The target was the SIS domain-containing protein, from Bacteria.

Target sequence: MDYKKDIAKYFERVKATIDKVSIDDLNNLLNLLNQARDNGKFVFICGNGGSASTASHYCCDFNKGISSEQESKFRFVCLSDNMPSMMAYANDFCWEEIFVGPLRNLFNPGDYVIGISGSGNSSNVIKALQYANENGGVSIGITGYDGGMIKQISQHNVHVPVMDMQISEDLHLMLDHCMMSILCKYGEQR

Starting binder, a 90-residue minibinder: SMSAEEITDLAFEGKVPEEIREAYKRYLESGFSDRAFDRLMKALGKKAEERPKVSPEEVEKAFSKVASAAVLDPEKGAREFRKVLREYLS

Everything below, structures and outcomes alike, was computed: binding was judged from how good the interface looked in predicted structures, and nothing was measured.

The first candidate carried three substitutions in the starting design, which served as the first working design: p.Tyr27Ile and p.Ser30Tyr on helix 2, and p.Ser68Asn on helix 4. Tyr27 made slight contact with the target's Asn121 and Ser30 with its Trp95, while Ser68 packed against Gly148 and Met149. Together they were predicted to diminish binding greatly, and the working design stayed as it was. The model could no longer place the binder with confidence, so there were no new contacts to read, and the three changes cannot be told apart.

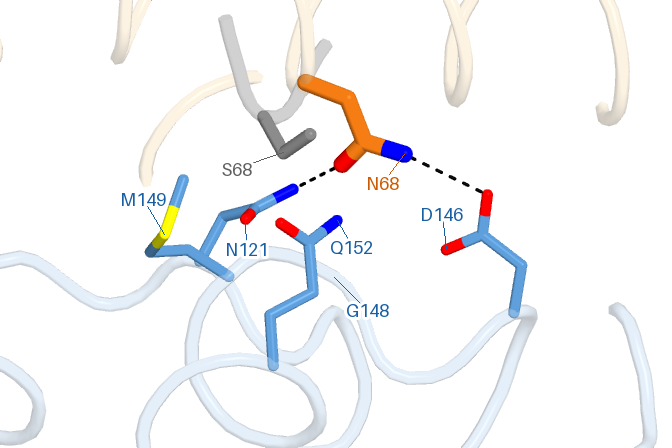
Close-up of p.Ser68Asn, with the old side chain gray, the new one orange and the target's residues, including Asn121, Gly148 and Met149, blue. Only one of the repeated predictions is pictured each time, with dashes for its possible hydrogen bonds; the text counts only contacts that most of the models share.

The next candidate paired p.Asp34Glu with p.Phe37Trp, both on helix 3. Asp34 hydrogen-bonded to the target's Ser117, Ser119 and Ser122 and to the backbone of Gly118 and Ser119, and it also packed on Ser117, Gly118 and Met165. Phe37 lay against Ser119 and Tyr145. Predicted affinity fell, and the pair was not kept. Glu34 held every hydrogen bond but lost its packing on Gly118, and Trp37 added contact with Met165. Glu has the same charge as Asp but is longer, which may have suited this spot less well; the larger Trp could equally have been at fault.

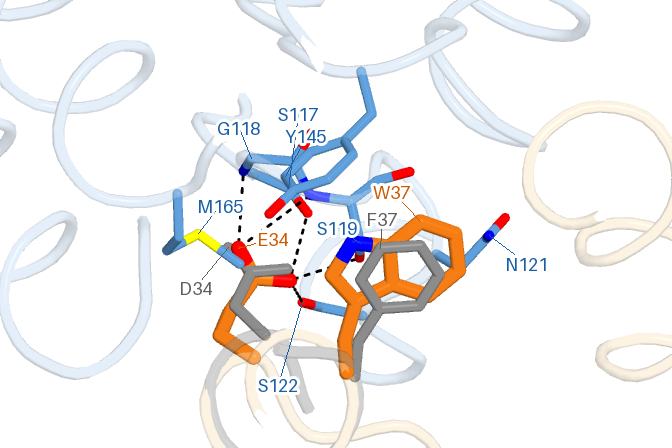
Close-up of p.Asp34Glu and p.Phe37Trp, with target residues Ser117, Gly118, Ser119, Tyr145 and Met165 among those drawn.

p.Asp34Thr was then combined with p.Ser68His. In the working design, Asp34 still held its network of hydrogen bonds to the target's serine-rich loop, and Ser68 packed on Gly148 and Met149. The computed outcome was a large drop in binding, so neither substitution was carried forward. No reliable placement of the complex emerged. Thr lacks the negative charge of Asp, a plausible cause, though the bulkier His68 may have contributed.

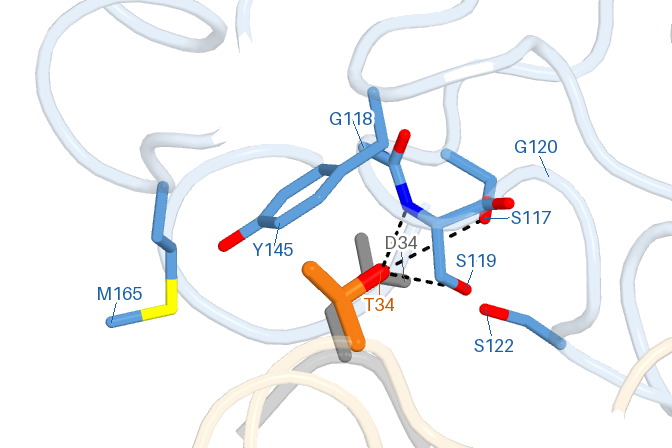
Close-up of p.Asp34Thr, with target residues Ser117, Gly118, Ser119, Ser122 and Met165 among those drawn.

p.Val71Met was tried alone. Val71, on helix 4, packed on the target's Asn121 and Ile126. The substitution was predicted to diminish binding, and Val71 was retained. Met71 kept both contacts and added Ser123, while nearby Ser68 gained a hydrogen bond to Asn121 but gave up its packing on Met149. The longer Met side chain may have disturbed its surroundings more than its extra contact repaid.

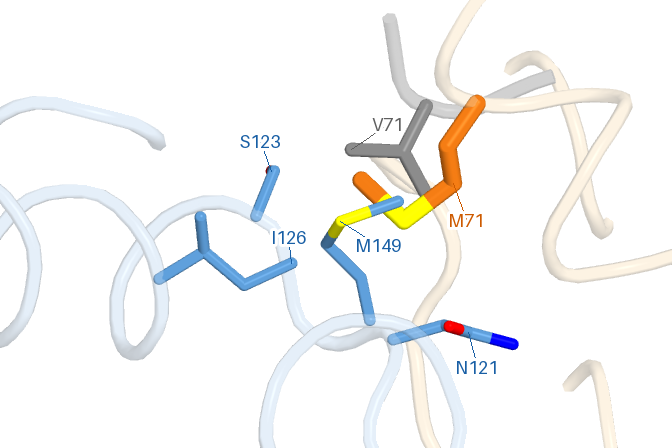
Close-up of p.Val71Met, with target residues Asn121, Ser123, Ile126 and Met149.

Another single substitution, p.Phe37Ile, replaced the helix 3 aromatic that rested on the target's Ser119 and Tyr145. Predicted affinity fell sharply, and Phe37 stayed. The binder had no dependable position in the resulting model. Ile is greasy but has no aromatic ring and is smaller than Phe, so it probably filled the space beside Tyr145 less well.

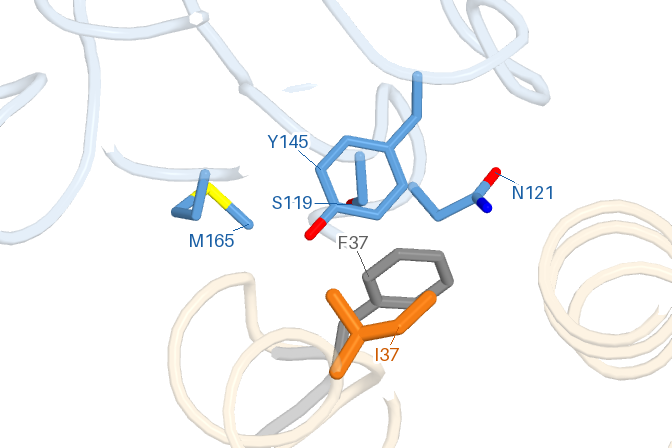
Close-up of p.Phe37Ile, with target residues Ser119, Asn121, Tyr145 and Met165.

p.Asp34Ser and p.Ser64Lys came together. Asp34 made the hydrogen bonds to the serine-rich loop already described, and Ser64, on helix 4, hydrogen-bonded to the target's Asp146. Binding was predicted to be far weaker, and the working design did not change. Once more the docking was too uncertain to yield contacts. Ser is polar but uncharged and shorter than Asp, which may explain the loss, although Lys64 was not tested separately.

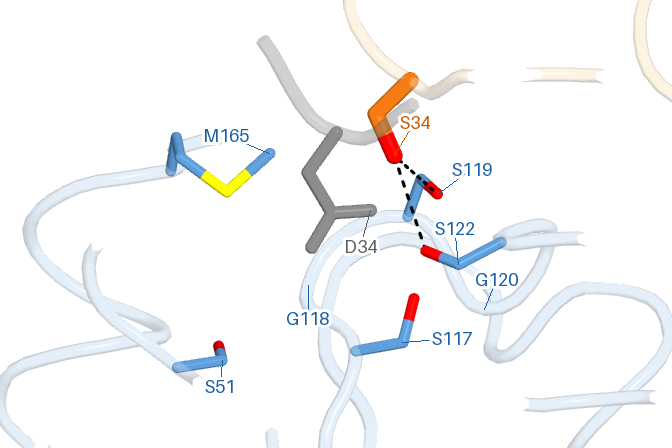
Close-up of p.Asp34Ser, with target residues Ser117, Gly118, Ser119, Ser122 and Met165 among those drawn.

p.Ala67Leu changed a helix 4 residue that only grazed the target's Asn121. This substitution was predicted to boost binding, and it became part of the working design. Leu67 itself still made only marginal contact with Asn121. Next to it, Ser68 gained a hydrogen bond to Asn121 and lost its packing on Met149. The contacts offer no firm explanation beyond that exchange.

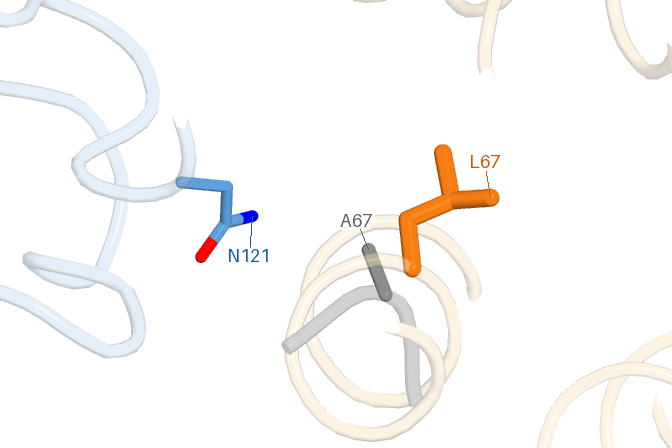
Close-up of p.Ala67Leu, with target residue Asn121.

p.Phe32Ser altered the loop between helices 2 and 3. Phe32 packed on the target's Asn121, and its backbone paired with that of Ser122. The candidate was predicted to bind far less well, so Phe32 was kept. Ser32 still touched Asn121, but the backbone hydrogen bond to Ser122 was gone; elsewhere, the binder's Lys61 came to rest on Met163. The small, polar Ser probably could not replace the broad hydrophobic surface of Phe.

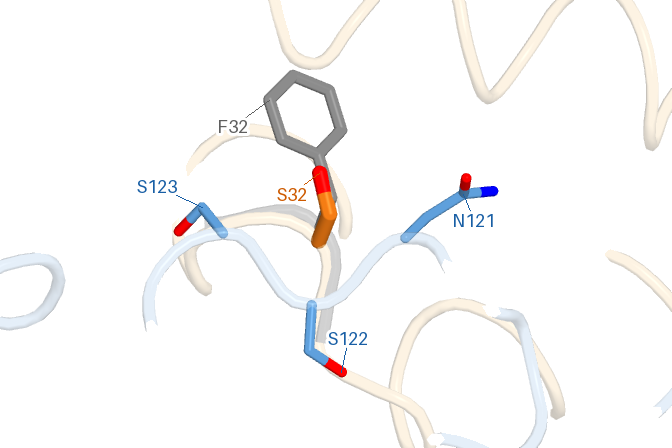
Close-up of p.Phe32Ser, with target residues Asn121, Ser122 and Ser123.

p.Lys42Arg, on helix 3, was joined with p.Ser68Thr, on helix 4. Lys42 had slight contact with the target's Gln166; Ser68 hydrogen-bonded to Asn121 and packed on Gly148. Predicted affinity rose, and both substitutions entered the working design. Arg42 formed a hydrogen bond to Gln166, while Thr68 kept its bond to Asn121 and now packed on Asn121, Gly148 and Met149. Thr retains the hydroxyl of Ser and adds a methyl group, which fits the wider packing, but the two gains cannot be weighed separately.

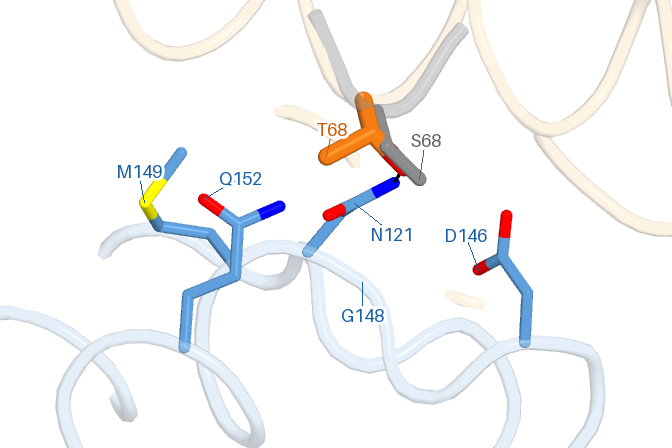
Close-up of p.Ser68Thr, with target residues Asn121, Gly148 and Met149 among those drawn.

The following candidate held p.Ser30Leu, p.Lys65Arg and p.Leu67Asn. All three original residues sat at the edge of the interface, with faint contacts to the target's Trp95, Asp146 and Asn121 respectively. The combination was predicted to weaken binding severely and was dropped. The new residues touched the same partners just as faintly, but Tyr27 and Thr68 both lost hydrogen bonds to Asn121, and Glu60 came away from Met163. Met41 gained contact with Tyr145. Those losses are consistent with the decline, but which substitution caused them is unknown.

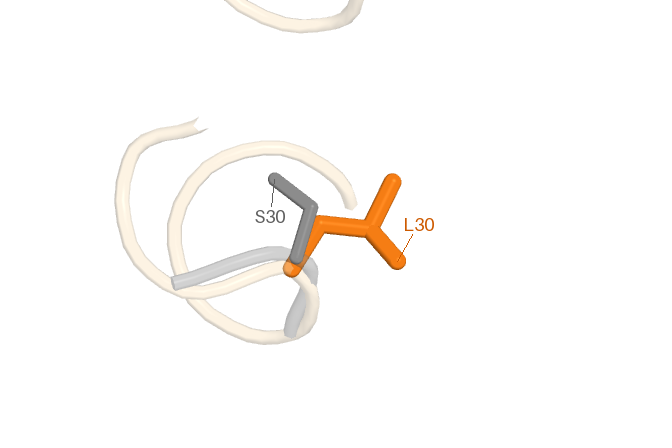
Close-up of p.Ser30Leu, where no target residue is close enough to be drawn.

p.Val71Tyr returned to the helix 4 position that, in the working design, packed on the target's Asn121 and Met149. Computed binding declined, and Val71 remained. Tyr71 packed on Ser123, Ile126 and Met149 but no longer on Asn121. As with Met71, reaching more residues did not help; a side chain much larger than Val may simply be too big here.

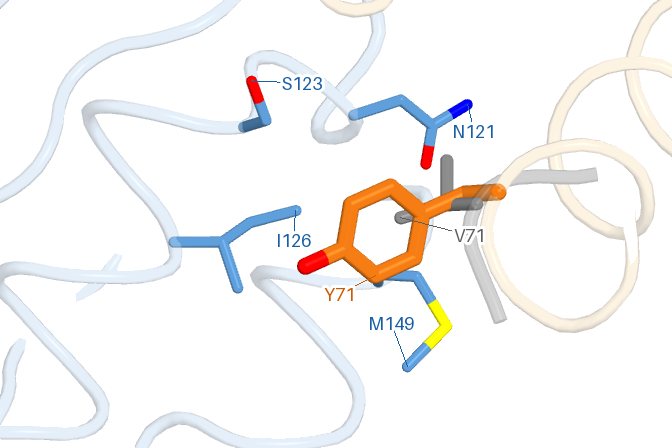
Close-up of p.Val71Tyr, with target residues Asn121, Ser123, Ile126 and Met149.

Three helix 4 substitutions were then made at once: p.Glu60Gln, p.Lys61Arg and p.Ser64Leu. Glu60 packed on the target's Met163, Lys61 brushed the same residue, and Ser64 hydrogen-bonded to Asp146. Together they were predicted to improve binding, and all three were carried forward. Leu64 gave up the hydrogen bond but packed on Tyr145, Asp146 and Met163. Arg61 and the binder's Glu57 now packed on Met163 as well, while Gln60 drew back; Thr68 and Val71 each lost one packing contact. Greater hydrophobic contact around Tyr145 and Met163 is the likeliest benefit, though no single change can claim it.

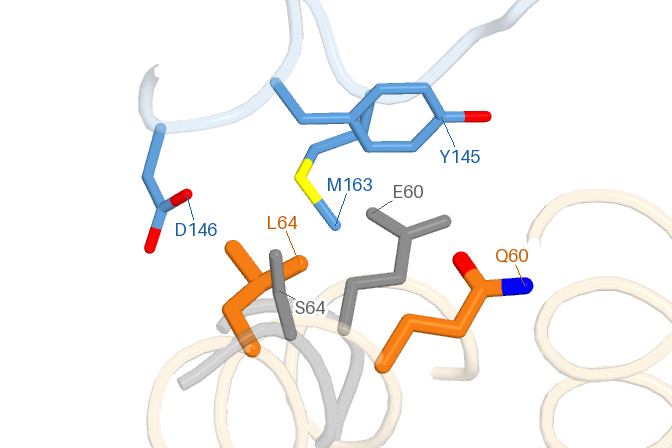
Close-up of p.Ser64Leu and p.Glu60Gln, with target residues Tyr145, Asp146 and Met163.

p.Asp34Thr was tested again, this time with p.Glu57Leu. Asp34 kept its hydrogen bonds to the target's serine-rich loop, and Glu57, on helix 4, packed on Met163. Predicted binding dropped steeply, leaving the working design unchanged. The complex could not be modelled with confidence. The loss of charge at position 34 is again a reasonable suspect, with Leu57 not excluded.

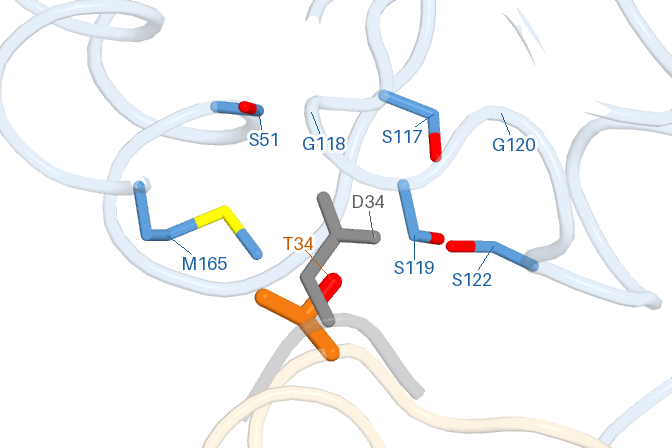
Close-up of p.Asp34Thr, with target residues Ser117, Gly118, Ser119, Ser122 and Met165 among those drawn.

p.Val66Pro changed a helix 4 residue with no steady contact to the target. The model predicted stronger binding, and the substitution was adopted. Pro66 made no steady target contact either, so the interface does not explain the gain. Proline often disrupts helices, which makes this a result to treat with particular caution.

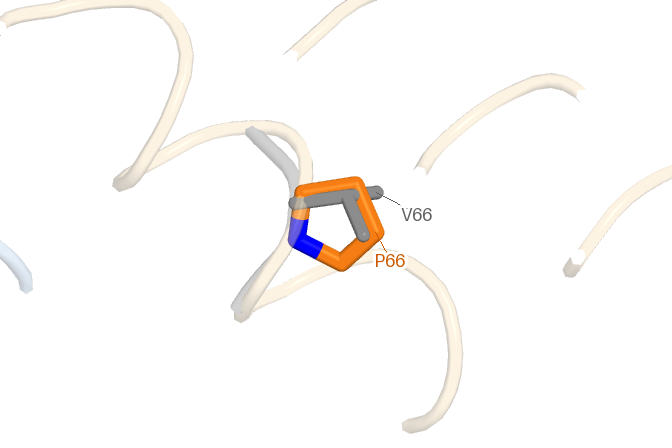
Close-up of p.Val66Pro, where no target residue is close enough to be drawn.

p.Gly31Ser lay in the loop after helix 2, where the backbone of Gly31 made hydrogen bonds to the target's Ser123. Predicted affinity was essentially unchanged, and Gly31 was kept. Ser31 preserved those backbone bonds and added both a hydrogen bond to Glu96 and packing against it. The extra polar contact apparently brought no net advantage.

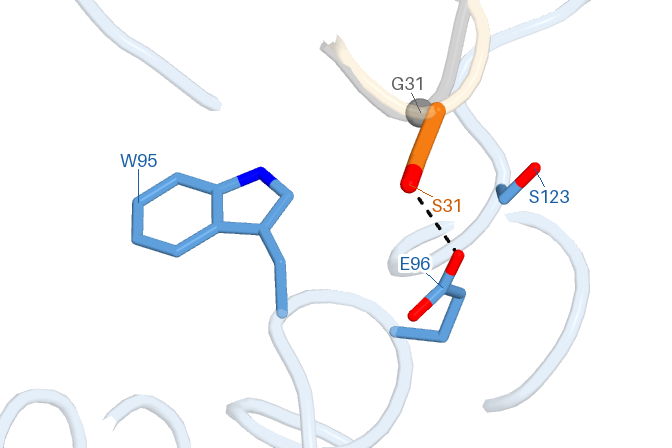
Close-up of p.Gly31Ser, with target residues Trp95, Glu96 and Ser123.

p.Asp34Leu was paired with p.Leu64Ile. Asp34 still anchored the target's serine-rich loop, and Leu64 packed on Tyr145, Asp146 and Met163. A large loss of binding was predicted, and both original residues stayed. No trustworthy pose was obtained. Leu cannot hydrogen-bond through its side chain, so it would leave the loop's polar groups unsatisfied; the effect of Ile64 remains unresolved.

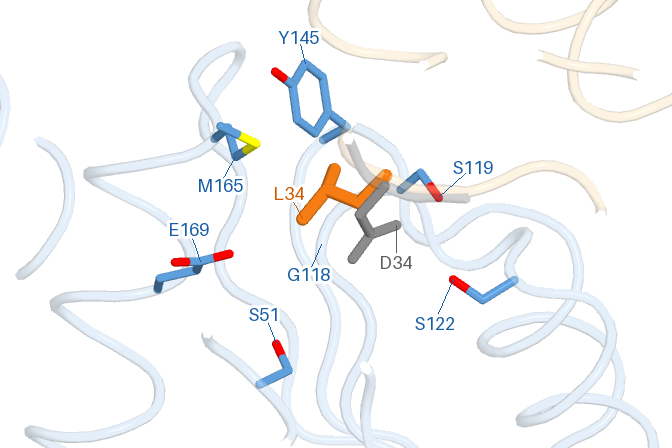
Close-up of p.Asp34Leu, with target residues Gly118, Ser119, Ser122, Tyr145 and Met165 among those drawn.

p.Leu72Lys replaced a helix 4 residue that packed on the target's Met149. Binding was predicted to stay about level, and the working design kept Leu72. Lys72 still packed on Met149, and Val71 did so too. The long hydrocarbon part of Lys may have stood in for Leu.

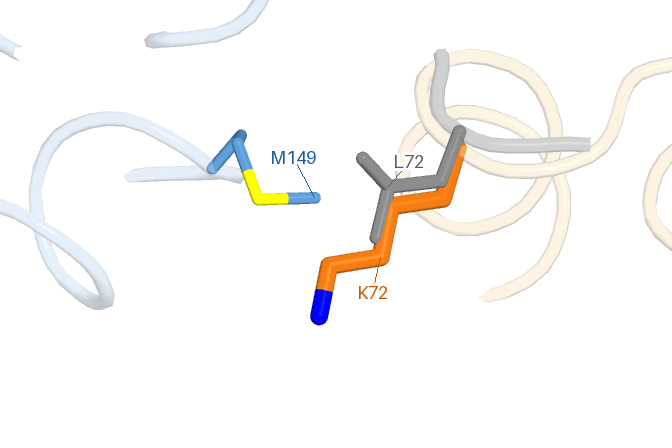
Close-up of p.Leu72Lys, with target residue Met149.

The best design overall was therefore the one completed by p.Val66Pro, which also carried p.Lys42Arg, p.Glu60Gln, p.Lys61Arg, p.Ser64Leu, p.Ala67Leu and p.Ser68Thr. It was predicted to bind far better than the starting design.

Final binder: SMSAEEITDLAFEGKVPEEIREAYKRYLESGFSDRAFDRLMRALGKKAEERPKVSPEEVQRAFLKPLTAAVLDPEKGAREFRKVLREYLS

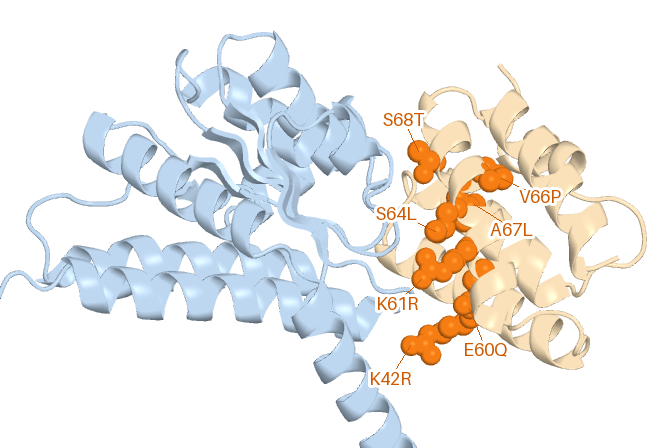
The whole final complex, with the target pale blue, the binder pale orange and the side chains that differ from the start shown as orange spheres.

For this target, the predictions favored a binder with Asp at position 34, facing the serine-rich loop at residues 117–122. Glu, Thr, Ser and Leu all fared worse there, although each arrived with another substitution. Aromatic Phe was favored at positions 32 and 37: Ser32 and Ile37 each failed badly alone, while Trp37 was tested only beside Glu34. At position 71, medium-sized Val was preferred to Met or Tyr.

Along helix 4, the predictions favored Leu64 over Tyr145 and Met163, Arg61 on Met163, and Thr68 beside Asn121 and Met149, with Arg42 on helix 3 reaching Gln166. These came in winning groups, so their separate worth is uncertain. Leu67 and Pro66 each helped alone, for reasons the contacts do not show. Positions 31 and 72 looked tolerant, accepting Ser and Lys respectively with little predicted change. The main things to avoid were losing the acid at 34, shrinking the aromatics at 32 and 37, and enlarging Val71 merely to gain contacts.